The target is methylmalonyl-CoA epimerase from Latescibacteria bacterium.

Target sequence: MNRRLEAIDHIGVAVPNLEEAKKIFCGALGIPCVEEKTVPERGVKIAFLSTGNTTIELLEGIGENSPVSKFVSQRGPGVHHLCFEVADIASTLSELGESGVQLVDTVARTGAEGKPVAFLHPKSTAGVLVELIEK

Starting minibinder: MEKEEYIKKLDEYVKFLEENIDKLSKDEKWKVFGDFNDLIFKFDDEINDIELFQYYADKLKYLAEKAGIDIEFYPL

Folding the sequences together gives this model.
């Protein structure tokens, strides 16, 4: 039986301070940080942590009005989103919509890595923001 | 808030951004786009009109691209 959603591509975790979060995740928990980026167009600093089979992205907002900063101020730190790989994003979006899943993106858009991505509406996924990526 | 009042407020955000996008600082863009996004999701939660939700979500995405920012959708 074929799955609609495949592997977890990454888990985004919003934190108020990237260096402090790294002390726990990379230090105490021993999850290697393999890359860091500052992405001004998204208002975010990202640390990429490899668990071997997926990536945890620690996200710190740049500026108090950026999306990650708003998330932390309104909800506290925590899991911001889950991103799943899909084999065919267009057919997956169509099938999910027909199944009653509300979509934020009915048509995939180009993500930060140049790959097709789309967001589901969190009200259909228990308040969790879910992203799909076609690799 | 009633559906028509939501639509008026959402249309005001669209018009404001269309007229002023080149006049806003980066921090001001984050504030306005963030507030617009918040209102779109609140509208959807209370009114649950999928077609209008998609219309305003698409407007927001188009305007954010013109503004040179990438704004993520997230629940409130």

Nothing here has been tested at the bench: all structures and all effects on binding are computational predictions.

The first design mutates binder asparagine 48 to leucine and phenylalanine 73 to glutamate, and it is predicted to bind worse than the start. Asn48 originally hydrogen-bonds to target Lys123, which a leucine side chain cannot do, while Phe73 only grazes target Leu129. The new complex is too uncertain to read contacts from, and neither mutation can be singled out. Both are dropped.

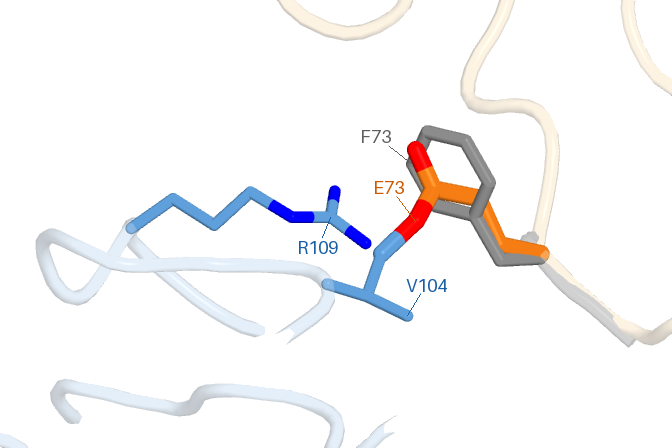
Binder phenylalanine 73 to glutamate near target Val104 and Arg109, with the old side chain in gray, the new one in orange and target residues in blue. In every panel, a dashed line is a polar contact in that particular model; the text follows the consensus of the predictions, so the two can differ.

Mutating aspartate 44 to alanine in the starting binder's second helix weakens the modelled interaction. Asp44 hydrogen-bonds to target Gln102 and His121 and forms a salt bridge with Lys123, whereas alanine merely brushes that lysine. Binder Gln54 also loses its hydrogen bond to the target's Val104 backbone. The carboxylate probably anchors this polar patch, and it stays.

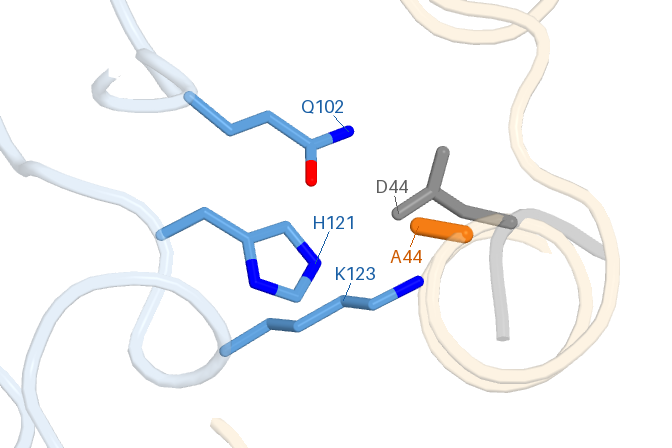
Binder aspartate 44 to alanine, with target Gln102, His121 and Lys123.

Alanine 57 to isoleucine, in the binder's third helix, is expected to enhance affinity. Alanine makes no consistent contact, but the longer hydrophobic side chain just reaches target Val104. Elsewhere, binder Tyr74 gains contact with target Leu129, and binder Lys26 loses its hydrogen bond to the backbone of target Pro40. Extra nonpolar contact may help, though the direct touch is light. This becomes the best design so far.

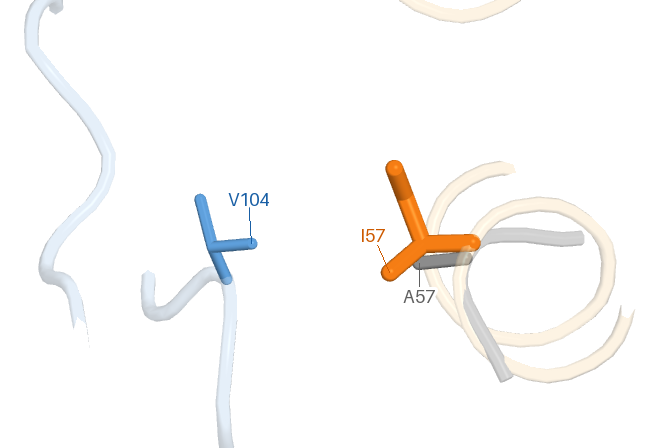
Binder alanine 57 to isoleucine, with target Val104.

With Ile57 in place, tryptophan 30 to leucine is computed to be unfavorable. From the binder's second helix, the broad indole covers target Glu41, Arg42, Gly43, Asn65, Ser66 and Pro67, while leucine hardly reaches Asn65. Binder Lys26 regains its bond to target Pro40, but in this design that apparently does not offset the uncovered surface. Trp30 is retained.

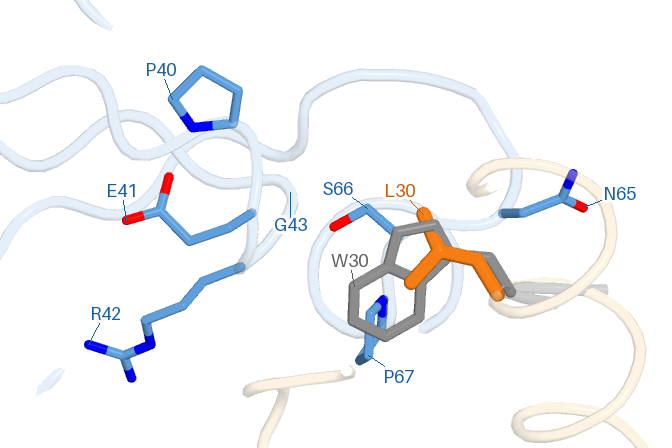
Binder tryptophan 30 to leucine, with target Pro40 to Gly43 and Asn65 to Pro67.

The next design changes phenylalanine 53 to isoleucine in the third helix and is expected to be a much weaker binder. Phe53 rests against target His121, and isoleucine finds no lasting partner. Other contacts go too, including the hydrogen bond from binder Asp44 to target Gln102. A flat ring probably suits the histidine and steadies its surroundings in a way that a branched aliphatic group cannot. Phe53 stays.

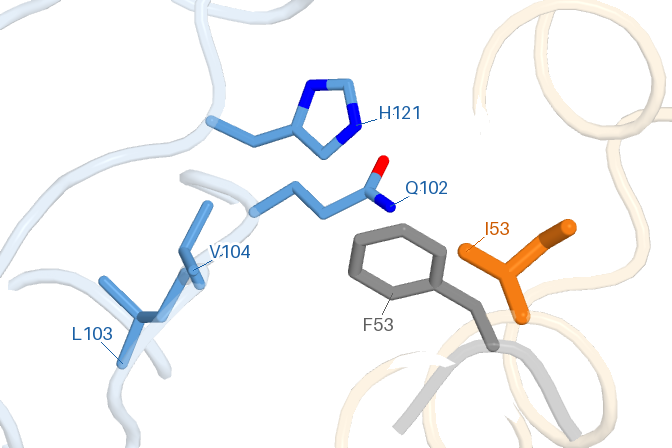
Binder phenylalanine 53 to isoleucine, with target Gln102, Leu103, Val104 and His121.

When isoleucine 57 to phenylalanine is combined with lysine 61 to glutamine, the modelled interaction gets far weaker. Phe57 meets target Val104 more fully than isoleucine does. However, binder Lys61 lies against that valine, hydrogen-bonds to its backbone and forms a salt bridge with target Asp105, while glutamine offers only a hydrogen bond to Asp105. The lost charge, the bulkier ring or both could be responsible, and neither mutation is kept.

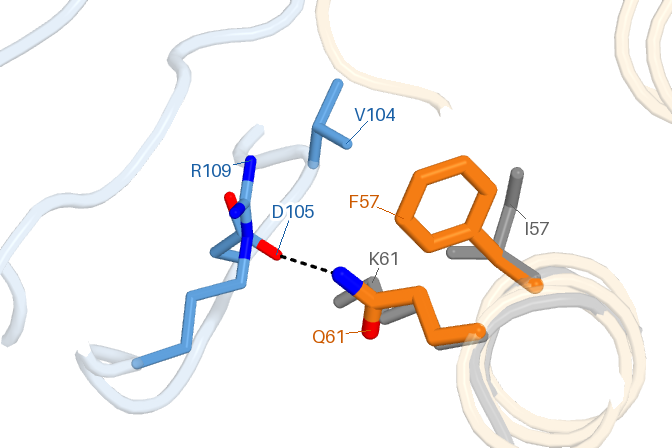
Binder isoleucine 57 to phenylalanine and lysine 61 to glutamine, with target Val104, Asp105 and Arg109.

Phenylalanine 73 to tyrosine, in the binder's C-terminal loop, leaves predicted binding about the same. Phe73 skims target Val104, Arg109 and Leu129. Tyr73 instead sits against target Arg42, His80 and His81, hydrogen-bonding to Arg42 and Glu57 and, through its backbone, to His80. New hydrogen bonds need not bring a net gain, since polar groups give up water to make them. The best design so far is unchanged.

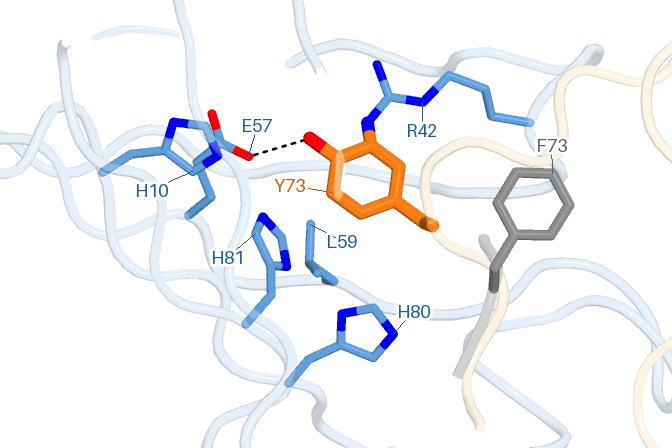
Binder phenylalanine 73 to tyrosine, with the old binder overlaid on the new pose near target Arg42, Glu57, His80 and His81.

Further along that loop, proline 75 to threonine is computed to be roughly neutral. Proline contacts target Pro122, threonine has no regular partner, and binder Tyr74 slips away from target Leu129. Those contacts seem to contribute little in this arrangement. Threonine is not adopted.

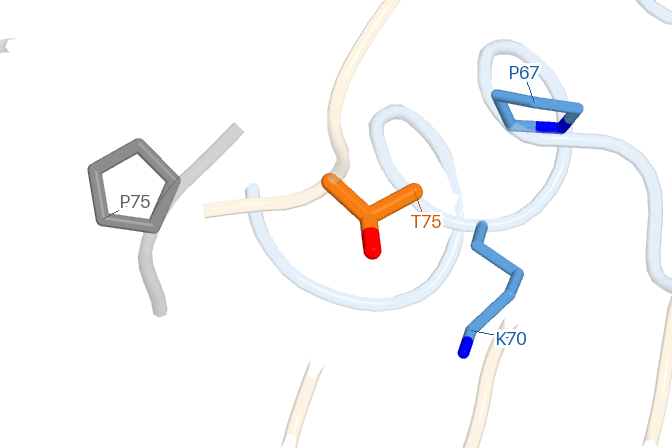
Binder proline 75 to threonine, with the old binder overlaid on the new pose near target Pro67 and Lys70.

A design pairing tyrosine 74 to methionine with proline 75 to tyrosine is predicted to bind much better. Before, binder Tyr74 lies against target Phe71, Arg75 and Leu129 and hydrogen-bonds to the arginine, while binder Pro75 meets target Pro122. Afterwards, Met74 contacts target Pro67, and Tyr75 settles onto target Val104, Phe119 and Leu129. An aromatic ring on that hydrophobic patch is a plausible source of the gain, but the loop rearranges and the mutations arrive together. Both enter the best design so far.

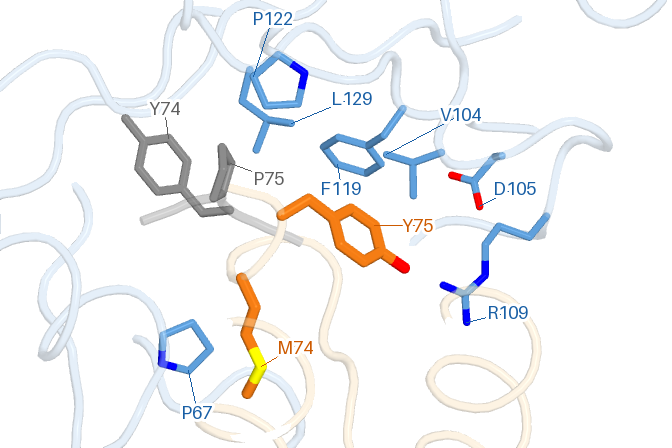
Binder tyrosine 74 to methionine and proline 75 to tyrosine, with target Pro67, Val104, Phe119, Pro122 and Leu129.

On this new background, isoleucine 57 to valine has no clear effect on predicted affinity. Both side chains lightly touch target Val104, and binder Phe41 regains contact with it. Either branched hydrophobic residue seems adequate here, so Ile57 remains.

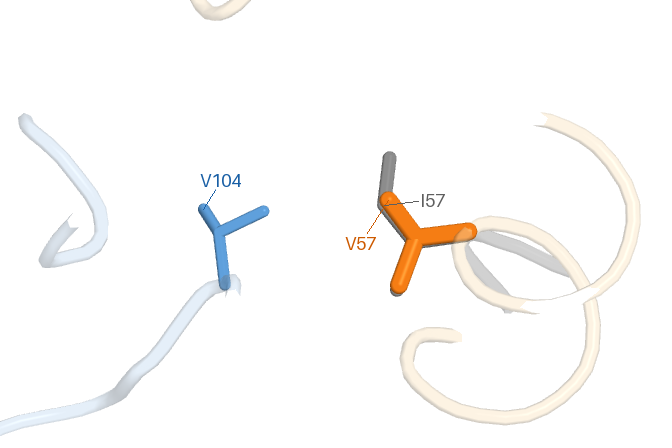
Binder isoleucine 57 to valine, with target Val104.

Lysine 26 to arginine together with glutamate 72 to tyrosine is expected to reduce affinity. Arginine preserves the hydrogen bond to the target's Pro40 backbone. Binder Glu72 forms salt bridges with target Arg42 and Arg109, although it lies near the like-charged Glu131. Tyrosine keeps contact with target Phe119, leans on Arg42 and hydrogen-bonds to Glu131, but gives up the salt bridges. That trade may explain the decline, though Arg26 cannot be excluded. Both mutations are set aside.

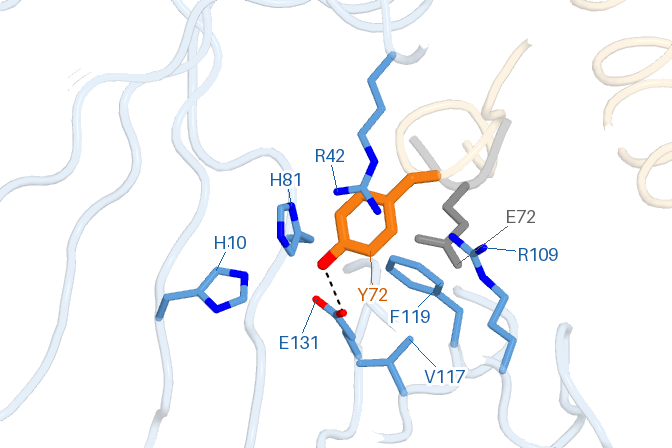
Binder glutamate 72 to tyrosine, with target Arg42, Arg109, Phe119 and Glu131.

The modelled interaction holds about level when methionine 74 is mutated to aspartate. Both residues contact target Pro67, and aspartate adds a salt bridge to target Lys70. The cost of taking a charge out of water may cancel the benefit of pairing it. Met74 is carried forward.

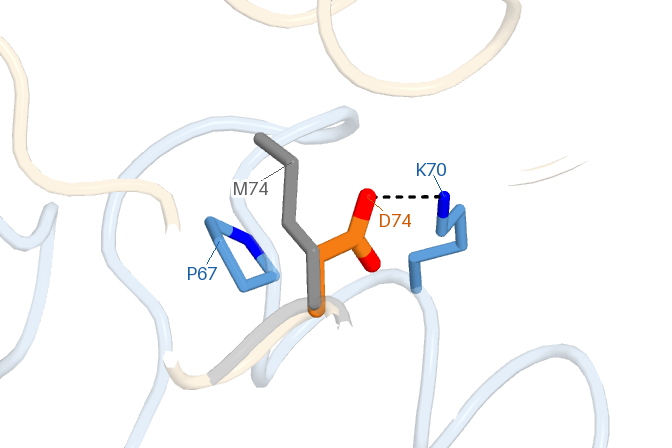
Binder methionine 74 to aspartate, with target Pro67 and Lys70.

At the binder's C-terminus, leucine 76 to phenylalanine is expected to make a stronger binder. Both side chains nestle among target Phe71, Arg75, His80 and Leu129. Phenylalanine actually loses leucine's contact with target Pro122 and its backbone hydrogen bond to Arg75, so the contacts alone do not explain the gain. The ring may simply fit these aromatic and nonpolar surfaces more closely. This is now the best design so far.

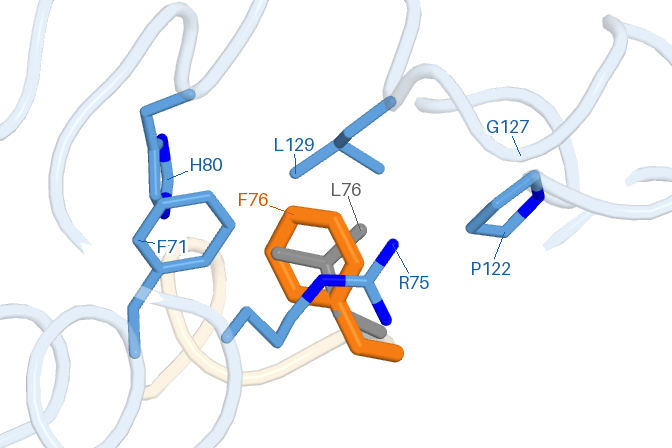
Binder leucine 76 to phenylalanine, with target Phe71, Arg75, His80, Pro122 and Leu129.

With Phe76 included, methionine 74 to tryptophan is computed to be strongly unfavorable. Tryptophan still contacts only target Pro67, while binder Lys26 loses its bond to target Pro40 and binder Phe73 parts from target Arg42. Since methionine and aspartate are both tolerated, the bulky indole may be disturbing the loop's fit. It is discarded.

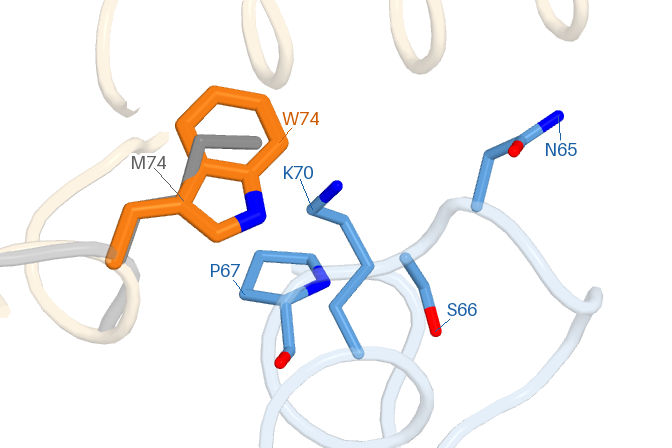
Binder methionine 74 to tryptophan, with target Asn65, Ser66, Pro67 and Lys70.

Phenylalanine 73 to glycine is predicted to bind about as well as the best design so far. By now Phe73 lies against target Arg42, Leu59, His80 and His81. Glycine keeps only the backbone hydrogen bond to His80, and binder Glu72 loses its salt bridge to Arg42. As with tyrosine, the result suggests that this side chain matters less than its contacts imply. Phe73 is left in place.

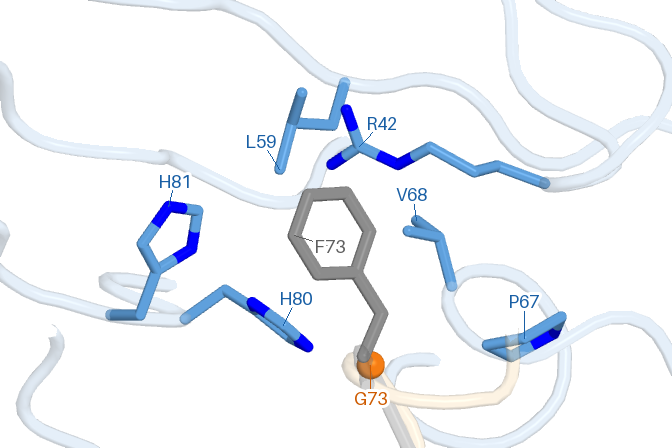
Binder phenylalanine 73 to glycine, with target Arg42, Leu59, His80 and His81.

Tryptophan 30 to leucine is tried again, and this time expected affinity is essentially unchanged. Leucine contacts target Asn65 but abandons Glu41, Arg42, Ser66 and Pro67, while binder Phe73 gains contact with target Val44 and Pro67. The remodelled C-terminal loop may make the indole less necessary, a reminder that a mutation's effect depends on its background. Trp30 is kept.

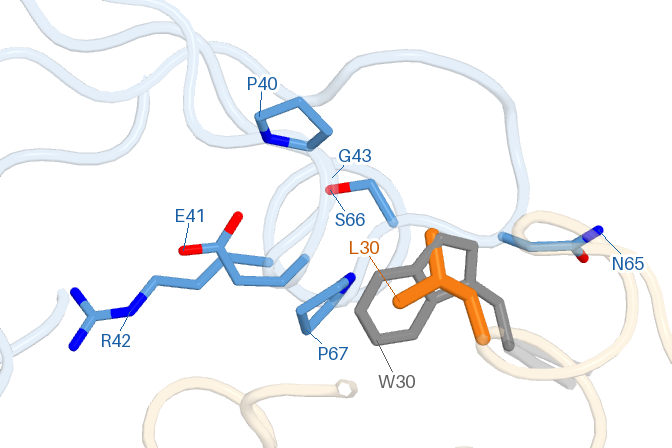
Binder tryptophan 30 to leucine, with target Pro40 to Gly43 and Asn65 to Pro67.

Combining tryptophan 30 to aspartate with phenylalanine 76 to glycine gives a design that is predicted to bind worse. Asp30 holds on to only target Asn65 and Ser66. Gly76 vacates the site formed by target Phe71, Arg75, His80 and Leu129, just brushing Pro122. Binder Asp70 also loses its backbone hydrogen bond to target Glu41. Removing either ring could contribute, as could the new charge, and neither mutation is retained.

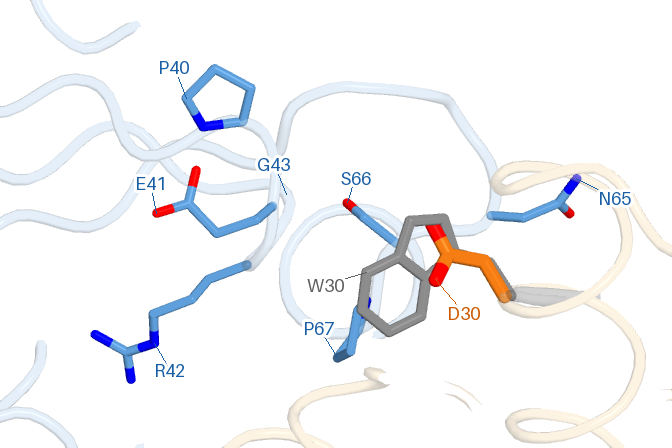
Binder tryptophan 30 to aspartate, with target Pro40 to Gly43 and Asn65 to Pro67.

Aspartate 45 to tyrosine, in the second helix, scarcely alters the modelled interaction. Asp45 has no persistent target partner, whereas tyrosine reaches target His121 and Lys123, and binder Phe53 gains contact with target Val104. The contacts do not reveal why this added surface brings no benefit. Asp45 stays.

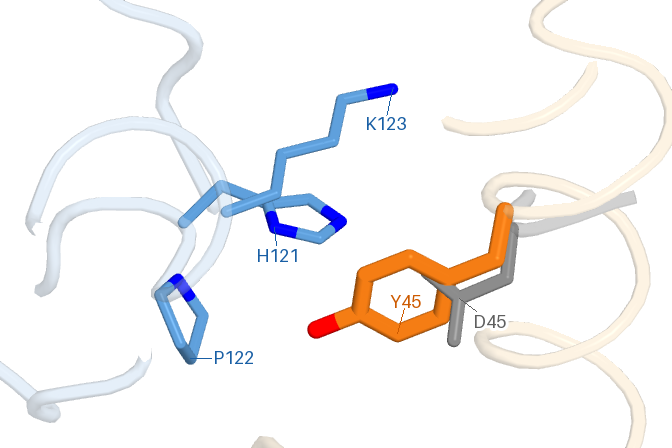
Binder aspartate 45 to tyrosine, with target His121, Pro122 and Lys123.

For tryptophan 30 to phenylalanine, the computed effect is close to neutral. The smaller ring still covers target Arg42, Asn65, Ser66 and Pro67, exchanging Glu41 for Gly43. This fits the tolerance that the same background shows for leucine, and the mutation is not adopted.

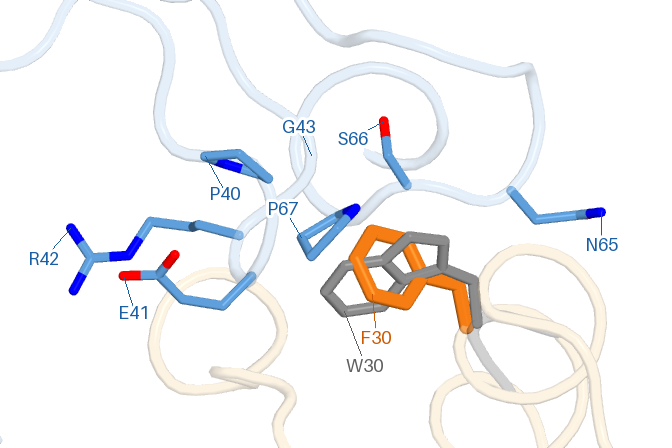
Binder tryptophan 30 to phenylalanine, with target Pro40 to Gly43 and Asn65 to Pro67.

The best design overall carries alanine 57 to isoleucine, tyrosine 74 to methionine, proline 75 to tyrosine and leucine 76 to phenylalanine. It has a confidently modelled interface and is expected to be a much stronger binder than the start.

Final sequence: MEKEEYIKKLDEYVKFLEENIDKLSKDEKWKVFGDFNDLIFKFDDEINDIELFQYYIDKLKYLAEKAGIDIEFMYF

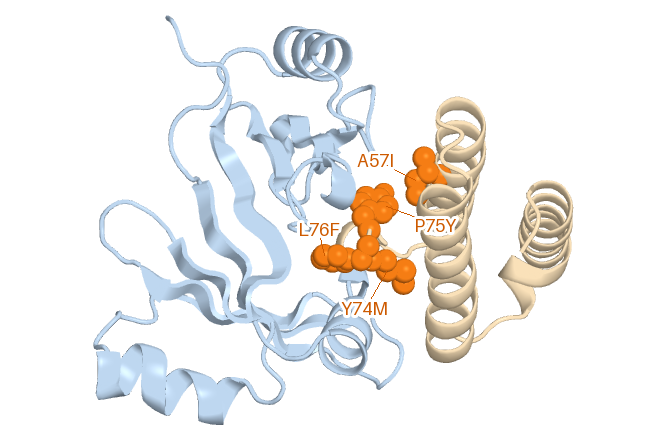
The final complex, with the target in pale blue, the binder in pale orange and the side chains that differ from the start as orange spheres.

For this target, the predictions favor aromatic residues at the binder's C-terminus: tyrosine at 75 over target Val104, Phe119 and Leu129, introduced together with Met74, and phenylalanine at 76 among target Phe71, Arg75, His80 and Leu129. In the helices, they favor Phe53 against target His121, isoleucine or valine at 57 beside target Val104, and Asp44 facing target Gln102, His121 and Lys123. Binder Lys61 near target Asp105, Glu72 near target Arg42 and Asn48 near target Lys123 also look worth preserving, although each is changed only alongside another mutation.

Binder positions 45 and 73 appear more forgiving, as does 30 once the loop is remodelled, and extra contacts at 45 and 73 bring no predicted gain. The predictions argue against tryptophan at 74, isoleucine at 53, alanine at 44, and stripping the rings from 30 and 76 together.